The starting design is a 63-residue minibinder that lies against a largely helical surface of its target, protein FAM136A from Chloropicon.

Starting design: MSNLTREQRIRRARHRARQVGAIFGLDDDEVEEILKRLFEESGGDIDPDKLFTLFFYYILANN

Target: MTEAQFQQAVNSLQRAVNSVQDALENKLLRKVQKDTFLCSAKCCDTTSTRQDLQQCLSACAQPLMETEQRVKVQFEEFQLRHQRCIQRCQDVAVENLTPSSSERDRERAGEKLRKCAIECCTSYEKQIPQLQKNIMNS

The two are predicted to dock like this:
């Protein structure tokens, strides 16, 4: 597996992540934000004290805050799983290397590492449609 | 599940970076210089595991 093939796999994964983040912003978060604004507008009409107004506004904002946190956690968990995949690739590639290993042994380890890393990227890219579906439907 | 402190995660990330560097013929000083550059380019407050991931990508794409 080549440097160029690895870079292509990383770029493809990054484009898929960016596309899902954009879709979540436009399709989920904007809708929840609109609902927050409508709820907040009603607070101005229905409360009689500044403290009651602030409590009402805070309650209106909770669904947006919870949705934003859920999206953040899902992408952080996704990133963590990908990192562990890469770490496993490294562990396998180096398990028989020593300071006395030949350059050919290191080249073989590098080829194994790059192939495994490409598989991490493609495997995790395939999971993105389901990640998006899970976030949108929760 | 990792219960490591930030210092322990930094130490582990450096160890992993040196192992990757050695595969591609970099000595420890070269690895540390690349890590320092990546750390500075990310604003100097990057999570150690994310820094290692950036290093990993950099090495595999350029070697």
């Amino acid at each position: 597996m080549t440097e160029a093939q690895f870079q292509q796999a990383v770029n493809s994964l990054q484009r898929a992540v960016n596309s899902v983040q954009d879709a979540l912003e436009n399709k989920l978060l904007r809708k929840v934000q609109k609902d927050t604004f409508l709820c907040s507008a009603k607070c101005c009409d229905t409360t009689s004290t500044r403290q009651d107004l602030q409590q009402c506004l805070s309650a209106c904002a909770q669904p947006l805050m919870e949705t934003e946190q859920r999206v953040k956690v899902q992408f952080e968990e996704f990133q963590l799983r990908h990192q562990r995949c890469i770490q496993r690739c490294q562990d396998v590639a180096v398990e028989n290397l020593t300071p006395s290993s030949s350059e050919r042994d290191r080249e073989r380890a590098g080829e194994k590492l790059r192939k495994c890393a490409i598989e991490c990227c493609t495997s995790y890219e395939k999971q993105i449609p389901q990640l998006q579906k899970n976030i949108m439907n929760s | 599940m990792s219960n490591l402190t930030r210092e322990q995660r930094i130490r582990r990330a450096r160890h992993r970076a040196r192992q990757v560097g050695a595969i591609f013929g970099l000595d420890d000083d070269e690895v540390e210089e690349i890590l320092k550059r990546l750390f500075e380019e990310s604003g100097g407050d990057i999570d150690p595991d994310k820094l290692f991931t950036l290093f990993f990508y950099y090495i595999l794409a350029n070697n």

On the binder's first helix, Arg16 forms a salt bridge with target Asp91 and joins Gln19 in hydrogen bonding to target Gln90, while Val20, Ile23 and Phe24 add nonpolar contacts. On its third helix, Phe56, Tyr57 and Leu60 cover a hydrophobic target patch that includes Phe6, Ile86 and Leu113.

Every structure and outcome here is a computer model's view of the interface, not a laboratory measurement. Each round makes changes to the parent sequence, meaning the best binder so far, and is judged against it.

Round 1. What happens to target engagement with tyrosine in place of Phe52 and glutamate in place of Phe56?

Result: Far weaker engagement is predicted. The binder cannot be reliably placed, and the parent stays. Phe56 lay against target Phe6, Ile86, Leu113 and Ala117, where a charge is probably costly to bury, though the two changes are not tested separately.

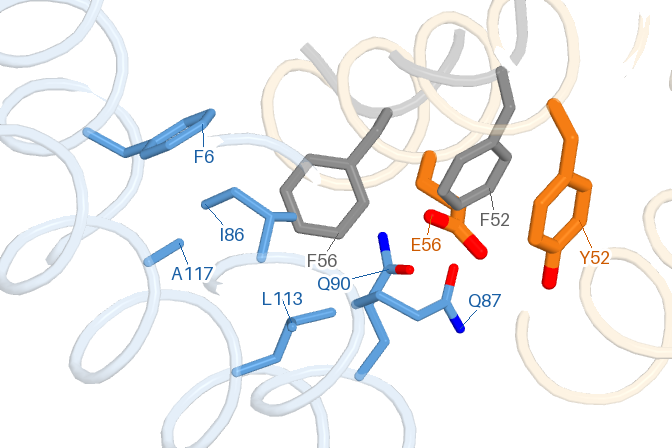
Glutamate at 56 and tyrosine at 52 are shown with target Phe6, Ile86 and Gln90, with old side chains gray, new ones orange and target residues blue. Only one of the repeated predictions is pictured each time, with dashes for its possible hydrogen bonds; some don't hold up in repeat predictions, and the text doesn't count them.

Round 2. What is the expected outcome of glutamine in place of Lys50 and histidine in place of Asn63?

Result: Improved binding is predicted, and this becomes the parent sequence. Lys50 only grazed target Gln79, whereas Gln50 hydrogen bonds to it. That bond may outweigh the backbone hydrogen bond to target Glu3 lost at position 63.

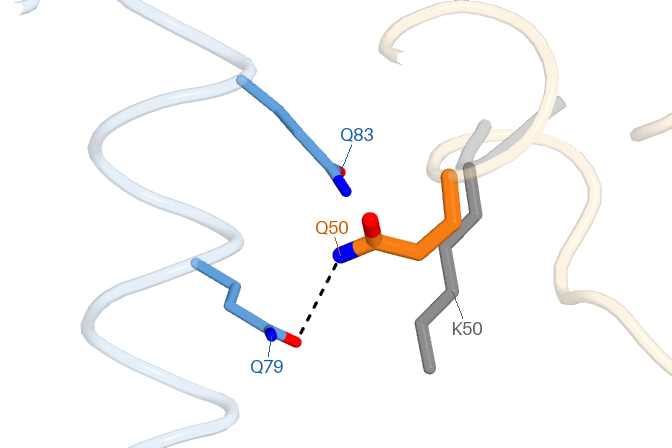
Glutamine in place of Lys50, with target Gln79 and Gln83.

Round 3. Is it worth putting leucine in place of Phe56 and lysine in place of Tyr57?

Result: Probably not; binding is predicted to fall sharply. No dependable binding arrangement emerges. Tyr57 touched target Phe6 and Val10 and hydrogen bonded to His82, and a charged lysine plausibly suits that mostly nonpolar site poorly.

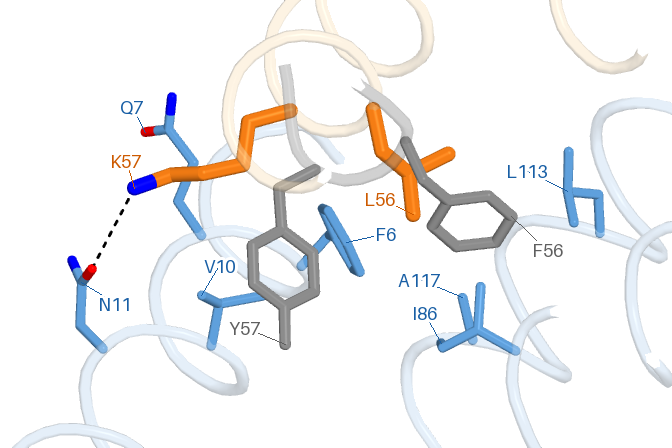
Lysine at 57 and leucine at 56, with target Phe6, Val10 and Ile86.

Round 4. Does binding go down with methionine in place of Ile23 and glutamine in place of Phe24?

Result: Yes, predicted binding drops a long way. The binder's placement becomes uncertain. Ile23 met target Val94 and Ala109, and Phe24 covered target Gly110. Glycine leaves a flat spot on a helix, which a ring may fill better than glutamine.

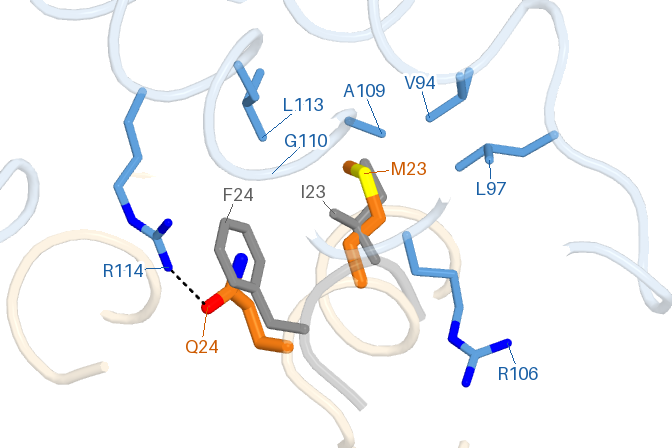
Methionine at 23 and glutamine at 24, with target Val94, Ala109 and Gly110.

Round 5. Is histidine in place of Arg16, with tyrosine in place of Asp49, enhancing, neutral or detrimental?

Result: Strongly detrimental to predicted affinity. No convincing complex is modelled. Asp49 was only at the fringe of the interface, so the likelier cause is losing Arg16, whose long, charged side chain reached target Gln90 and Asp91.

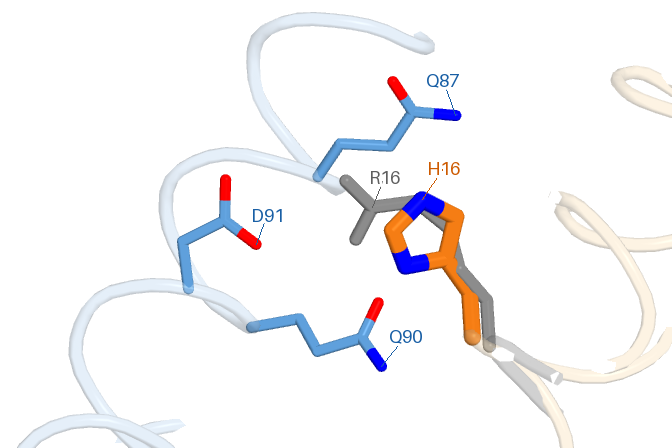
Histidine in place of Arg16, with target Gln87, Gln90 and Asp91.

Round 6. Is the binder better, worse or equivalent with glutamate in place of Gln19, alanine in place of Val20, tyrosine in place of Asp49 and arginine in place of Tyr57?

Result: A far worse binder is predicted. Its position on the target is unresolved. Gln19 and Val20 both met target Gln90, and Tyr57 covered nonpolar surface, so several changes could share the blame.

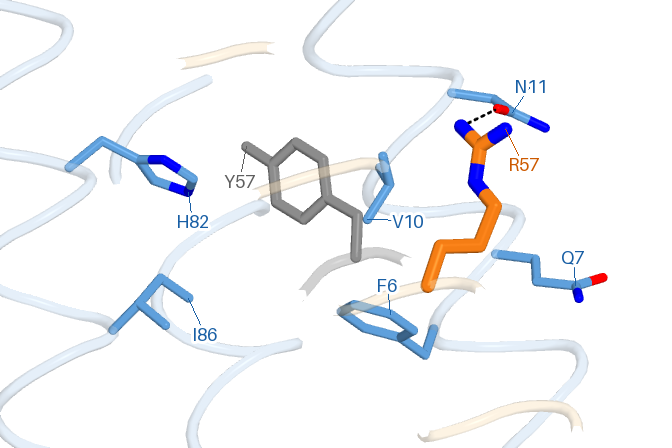
Arginine in place of Tyr57, with target Phe6, Val10 and His82.

Round 7. What happens to engagement with histidine in place of Phe56 and tyrosine in place of His63?

Result: Much weaker engagement is predicted. His56 keeps target Ile86 but loses Phe6, Leu113 and Ala117, and hydrogen bonds from binder Arg16 and Gln50 disappear. Tyr63 gains a backbone hydrogen bond to target Arg114, apparently too little to offset a polar ring in the hydrophobic patch.

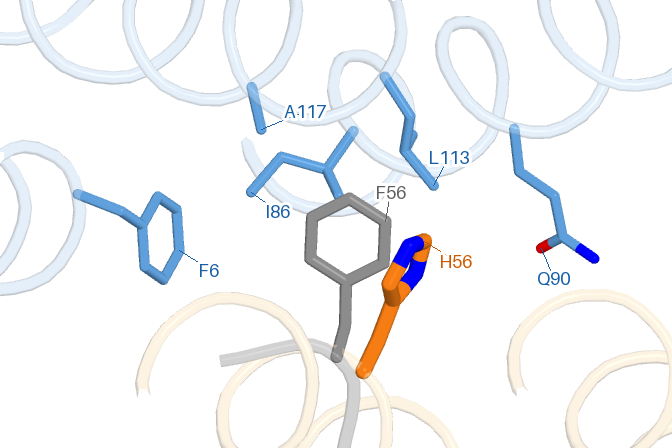
Histidine in place of Phe56, with target Phe6, Ile86 and Leu113.

Round 8. What is the expected outcome of isoleucine in place of Phe24, asparagine in place of Asp49, aspartate in place of Phe52 and glutamine in place of Ala61?

Result: Greatly diminished binding is predicted. Phe24 rested on target Gly110 and Ala61 on target Gln7, while the other two made only glancing contact. Without a trustworthy new structure, the cause stays open.

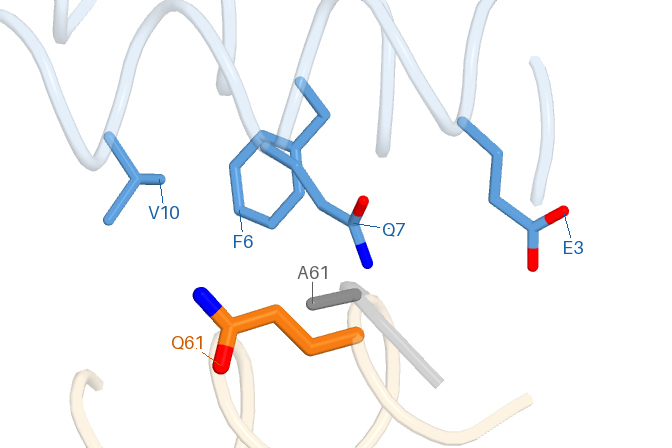
Glutamine in place of Ala61, with target Phe6 and Gln7.

Round 9. Is it worth putting glutamate in place of Arg11, asparagine in place of Leu54, isoleucine in place of Phe56 and phenylalanine in place of Tyr57?

Result: Probably, yes; a gain is predicted, and all four changes enter the parent sequence. Phe57 gives up the hydrogen bond to target His82 but nestles against Phe6, Val10, His82 and Ile86. Ile56 retains only target Ile86, while binder Val20 and Ile23 newly reach target Leu113 and Leu97, respectively. Positions 11 and 54 make no lasting contact, so a better nonpolar fit is a plausible explanation.

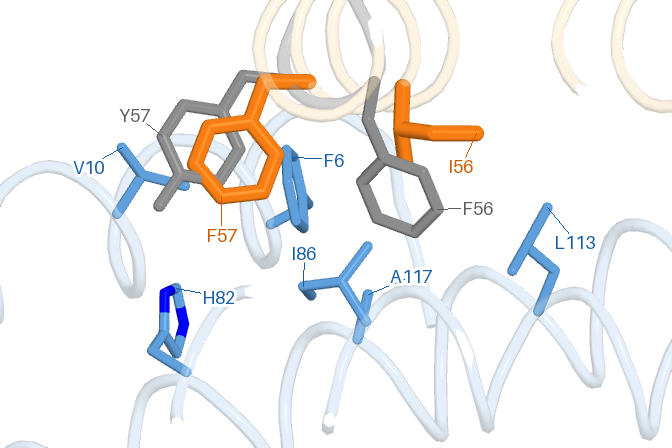
Phenylalanine at 57 and isoleucine at 56, with target Phe6, Val10, His82 and Ile86.

Round 10. Does binding go down with valine in place of the binder's Ile10, alanine in place of Phe52 and methionine in place of Ile59?

Result: No, it is predicted to rise, and all three changes are carried forward. Ala52 loses the ring's contacts with target Gln87 and Gln90, and the other two positions have no consistent target partner before or after. The contacts do not explain this gain.

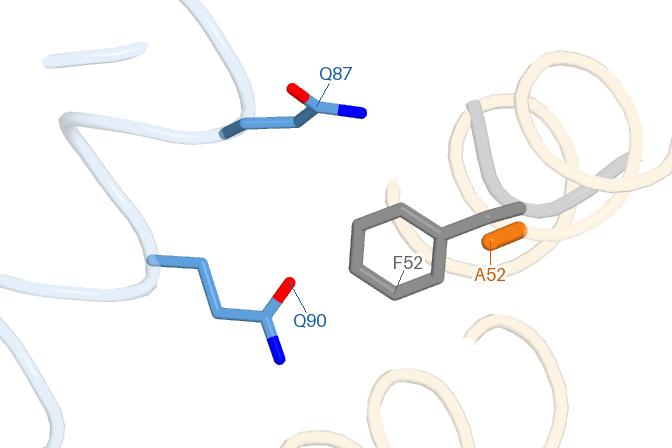
Alanine in place of Phe52, with target Gln87 and Gln90.

Round 11. Are methionine in place of Arg16, glutamine in place of Ala22 and tyrosine in place of Phe57 together enhancing, neutral or detrimental?

Result: Strongly detrimental, by prediction. Met16 still lies along target Gln87 and Gln90 but cannot form the salt bridge to Asp91. That loss may outweigh the new hydrogen bonds from Gln22 to target Arg106 and from Tyr57 to target His82.

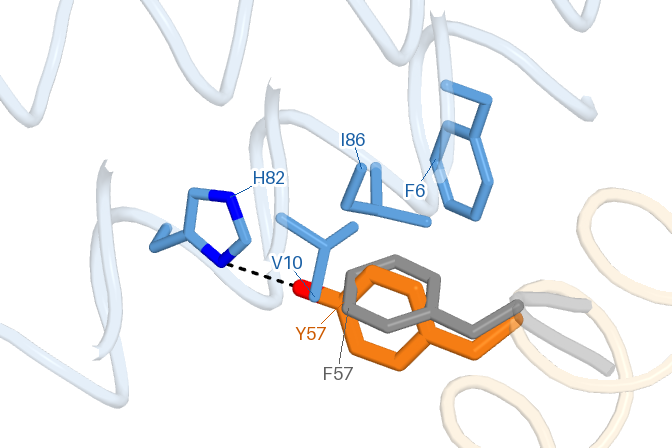
Tyrosine in place of Phe57, with target Phe6, Val10 and His82.

Round 12. Is the binder better, worse or equivalent with histidine in place of Asp49 and phenylalanine in place of Leu60?

Result: A far worse binder is predicted. Leu60 sat among target Phe6, Leu113 and Arg114, whereas Phe60 lies toward Val94 and Leu97 as the binder shifts. His49 meets target Gln87, but hydrogen bonds to Gln90 are lost. The ring may be too bulky for leucine's site.

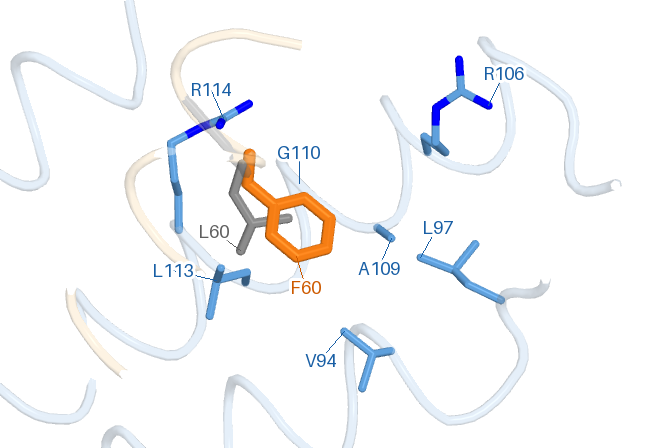
Phenylalanine in place of Leu60, with target Val94, Leu97 and Leu113 and the old binder overlaid on the new pose.

Round 13. What happens to engagement with lysine in place of Arg16, methionine in place of Ile23 and leucine in place of Ala61?

Result: About the same engagement is predicted, so the parent stays. Lys16 preserves the salt bridge to target Asp91, Met23 still covers target Val94 and Ala109, and Leu61 touches target Phe6 and Gln7. Keeping each position's charge or nonpolar character seems to let gains and losses elsewhere balance.

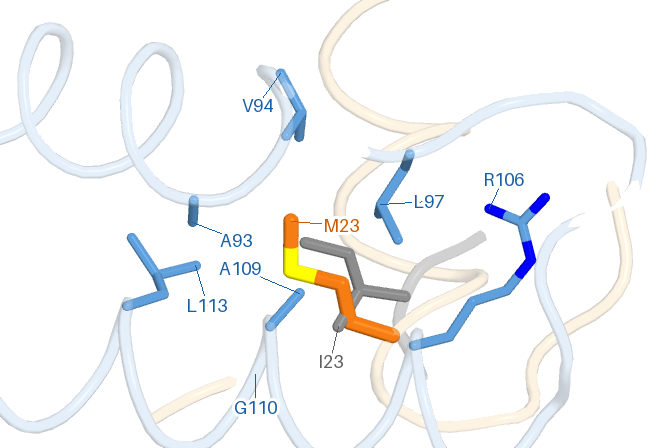
Methionine in place of Ile23, with target Val94, Ala109 and Leu113.

Round 14. What is the expected outcome of methionine in place of Phe57 and phenylalanine in place of both Leu60 and Ala61?

Result: Diminished binding is predicted. The binder shifts, Phe60 again lies by target Val94 and Leu97, and Met57 lacks the old contacts with target Val10, His82 and Ile86. Binder Arg16 also loses contacts. The repeated shift points to bulk at 60 as a likely cause.

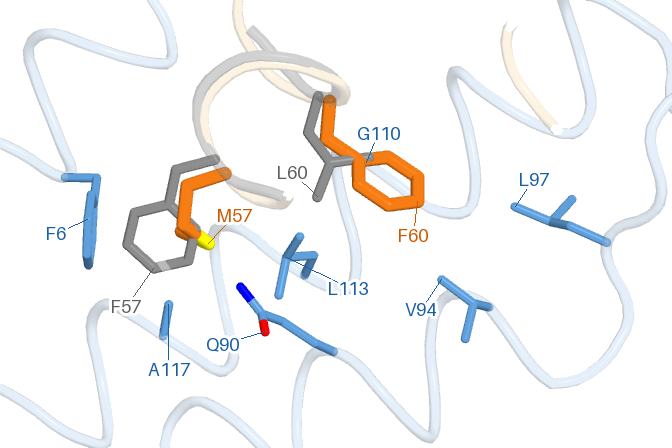
Phenylalanine at 60 and methionine at 57, with target Phe6, Val94 and Leu113 and the old binder overlaid on the new pose.

Round 15. Is it worth putting glycine in place of Val20 and isoleucine in place of Thr53?

Result: Probably not; binding is predicted to fall. Ile53 makes fuller contact with target Gln83, Ile86 and Gln87, but Gly20 gives up valine's hold on target Gln90 and Leu113. Binder Arg16 and Gln19 lose hydrogen bonds to Gln90, perhaps because glycine loosens their helix.

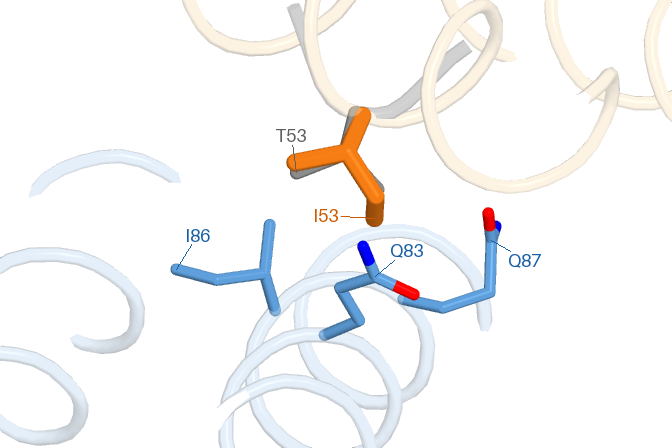
Isoleucine in place of Thr53, with target Gln83, Ile86 and Gln87.

Round 16. Does binding go down with valine in place of Thr53 and leucine in place of Phe57?

Result: No, it is predicted to stay about level, and the parent is kept. Leu57 retains only target Phe6, while Val53 settles against target Gln83, Ile86 and Gln87. Added contact at one position may compensate for the loss at the other.

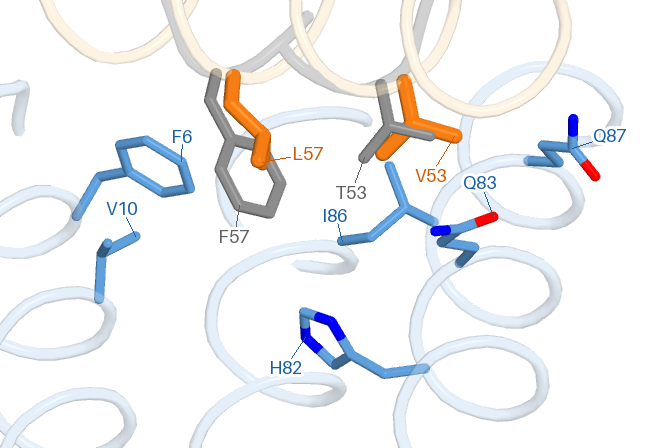
Leucine at 57 and valine at 53, with target Phe6, Gln83 and Ile86.

Round 17. Is serine in place of Ile56, with valine in place of Leu60, enhancing, neutral or detrimental?

Result: Strongly detrimental to computed affinity. Val60 keeps leucine's partners, but Ser56 trades contact with target Ile86 for a hydrogen bond to Gln90, which loses bonds to binder Arg16 and Gln19. A small polar residue at 56 is the likelier problem.

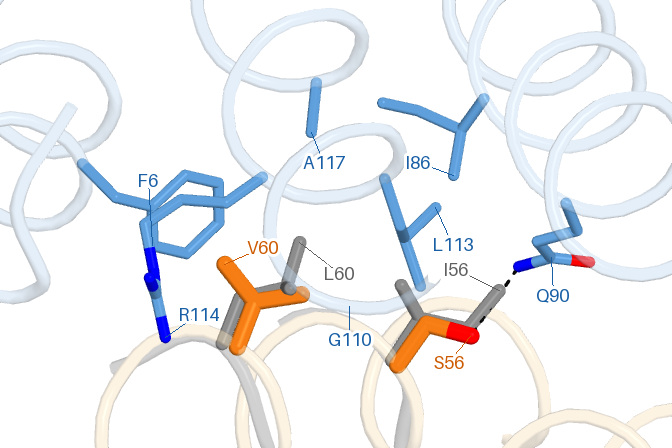
Valine at 60 and serine at 56, with target Ile86, Gln90 and Leu113.

Round 18. Is the binder better, worse or equivalent with leucine in place of Ile23, valine in place of Phe57 and tyrosine in place of Leu60?

Result: A far worse binder is predicted. It finds no well-defined seat on the target. Valine may be too short to span target Phe6, Val10, His82 and Ile86 as Phe57 did, and tyrosine may crowd the site Leu60 filled.

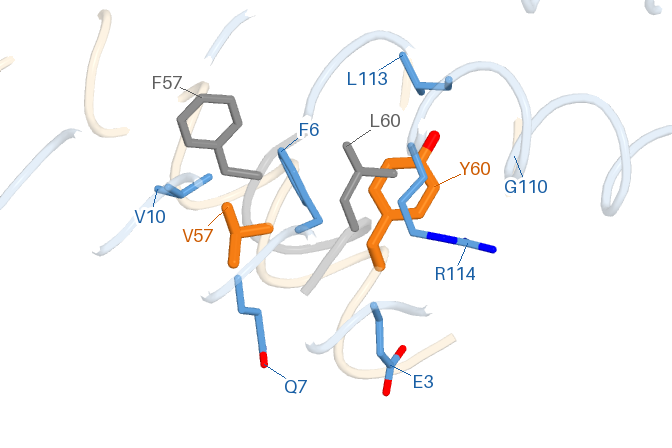
Tyrosine at 60 and valine at 57, with target Phe6, Val10 and Leu113.

Round 19. What happens to engagement with glutamine in place of each of Arg16, Ile23 and Phe24?

Result: Far weaker engagement is predicted. The modelled complex is unreliable, probably because the first helix loses both its charge opposite target Asp91 and its nonpolar cover for target Val94, Leu97, Ala109 and Gly110.

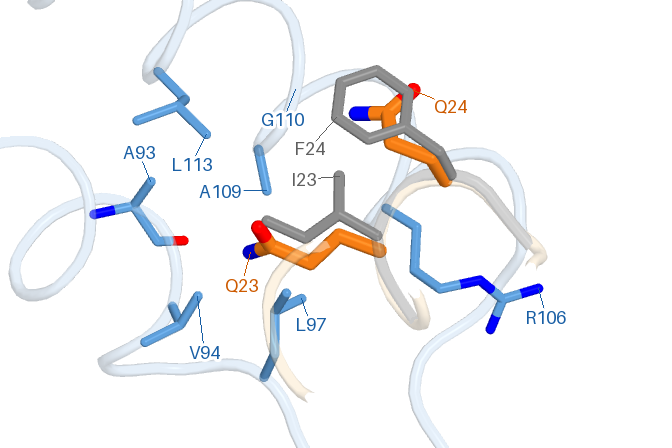
Glutamines at 23 and 24, with target Val94, Ala109 and Gly110 and the variant overlaid on the parent's pose.

The best design overall comes from round 10 and also carries the changes of rounds 2 and 9. It is predicted to bind far better than the start, with a confidently modelled interface.

Final design: MSNLTREQRVERARHRARQVGAIFGLDDDEVEEILKRLFEESGGDIDPDQLATNFIFYMLANH

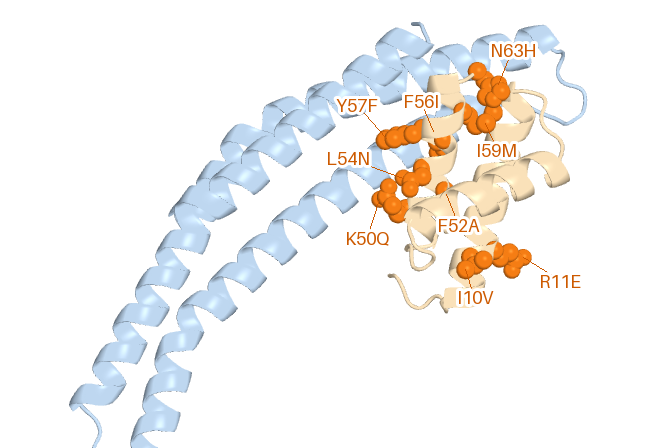
The final complex, with the target pale blue, the binder pale orange and side chains that differ from the start as orange spheres.

The predictions favor a binder that grips this target with two helices. On the first, they favor a long, positive side chain at 16, arginine or lysine, opposite target Asp91, with Gln19 and Val20 beside target Gln90. Position 23 suits isoleucine or methionine against target Val94 and Ala109, and Phe24 is best kept over target Gly110.

On the third helix, they favor glutamine at 50 for hydrogen bonds to target Gln79 and Gln83, and nonpolar side chains for the target patch around Phe6, Ile86 and Leu113: isoleucine at 56, phenylalanine at 57 and leucine at 60. Position 52 needs no ring. Because the changes came in groups, each preference is an inference, but the predictions consistently disfavor polar or charged residues at 56, charges at 57, aromatic rings at 60 and loss of the positive charge at 16.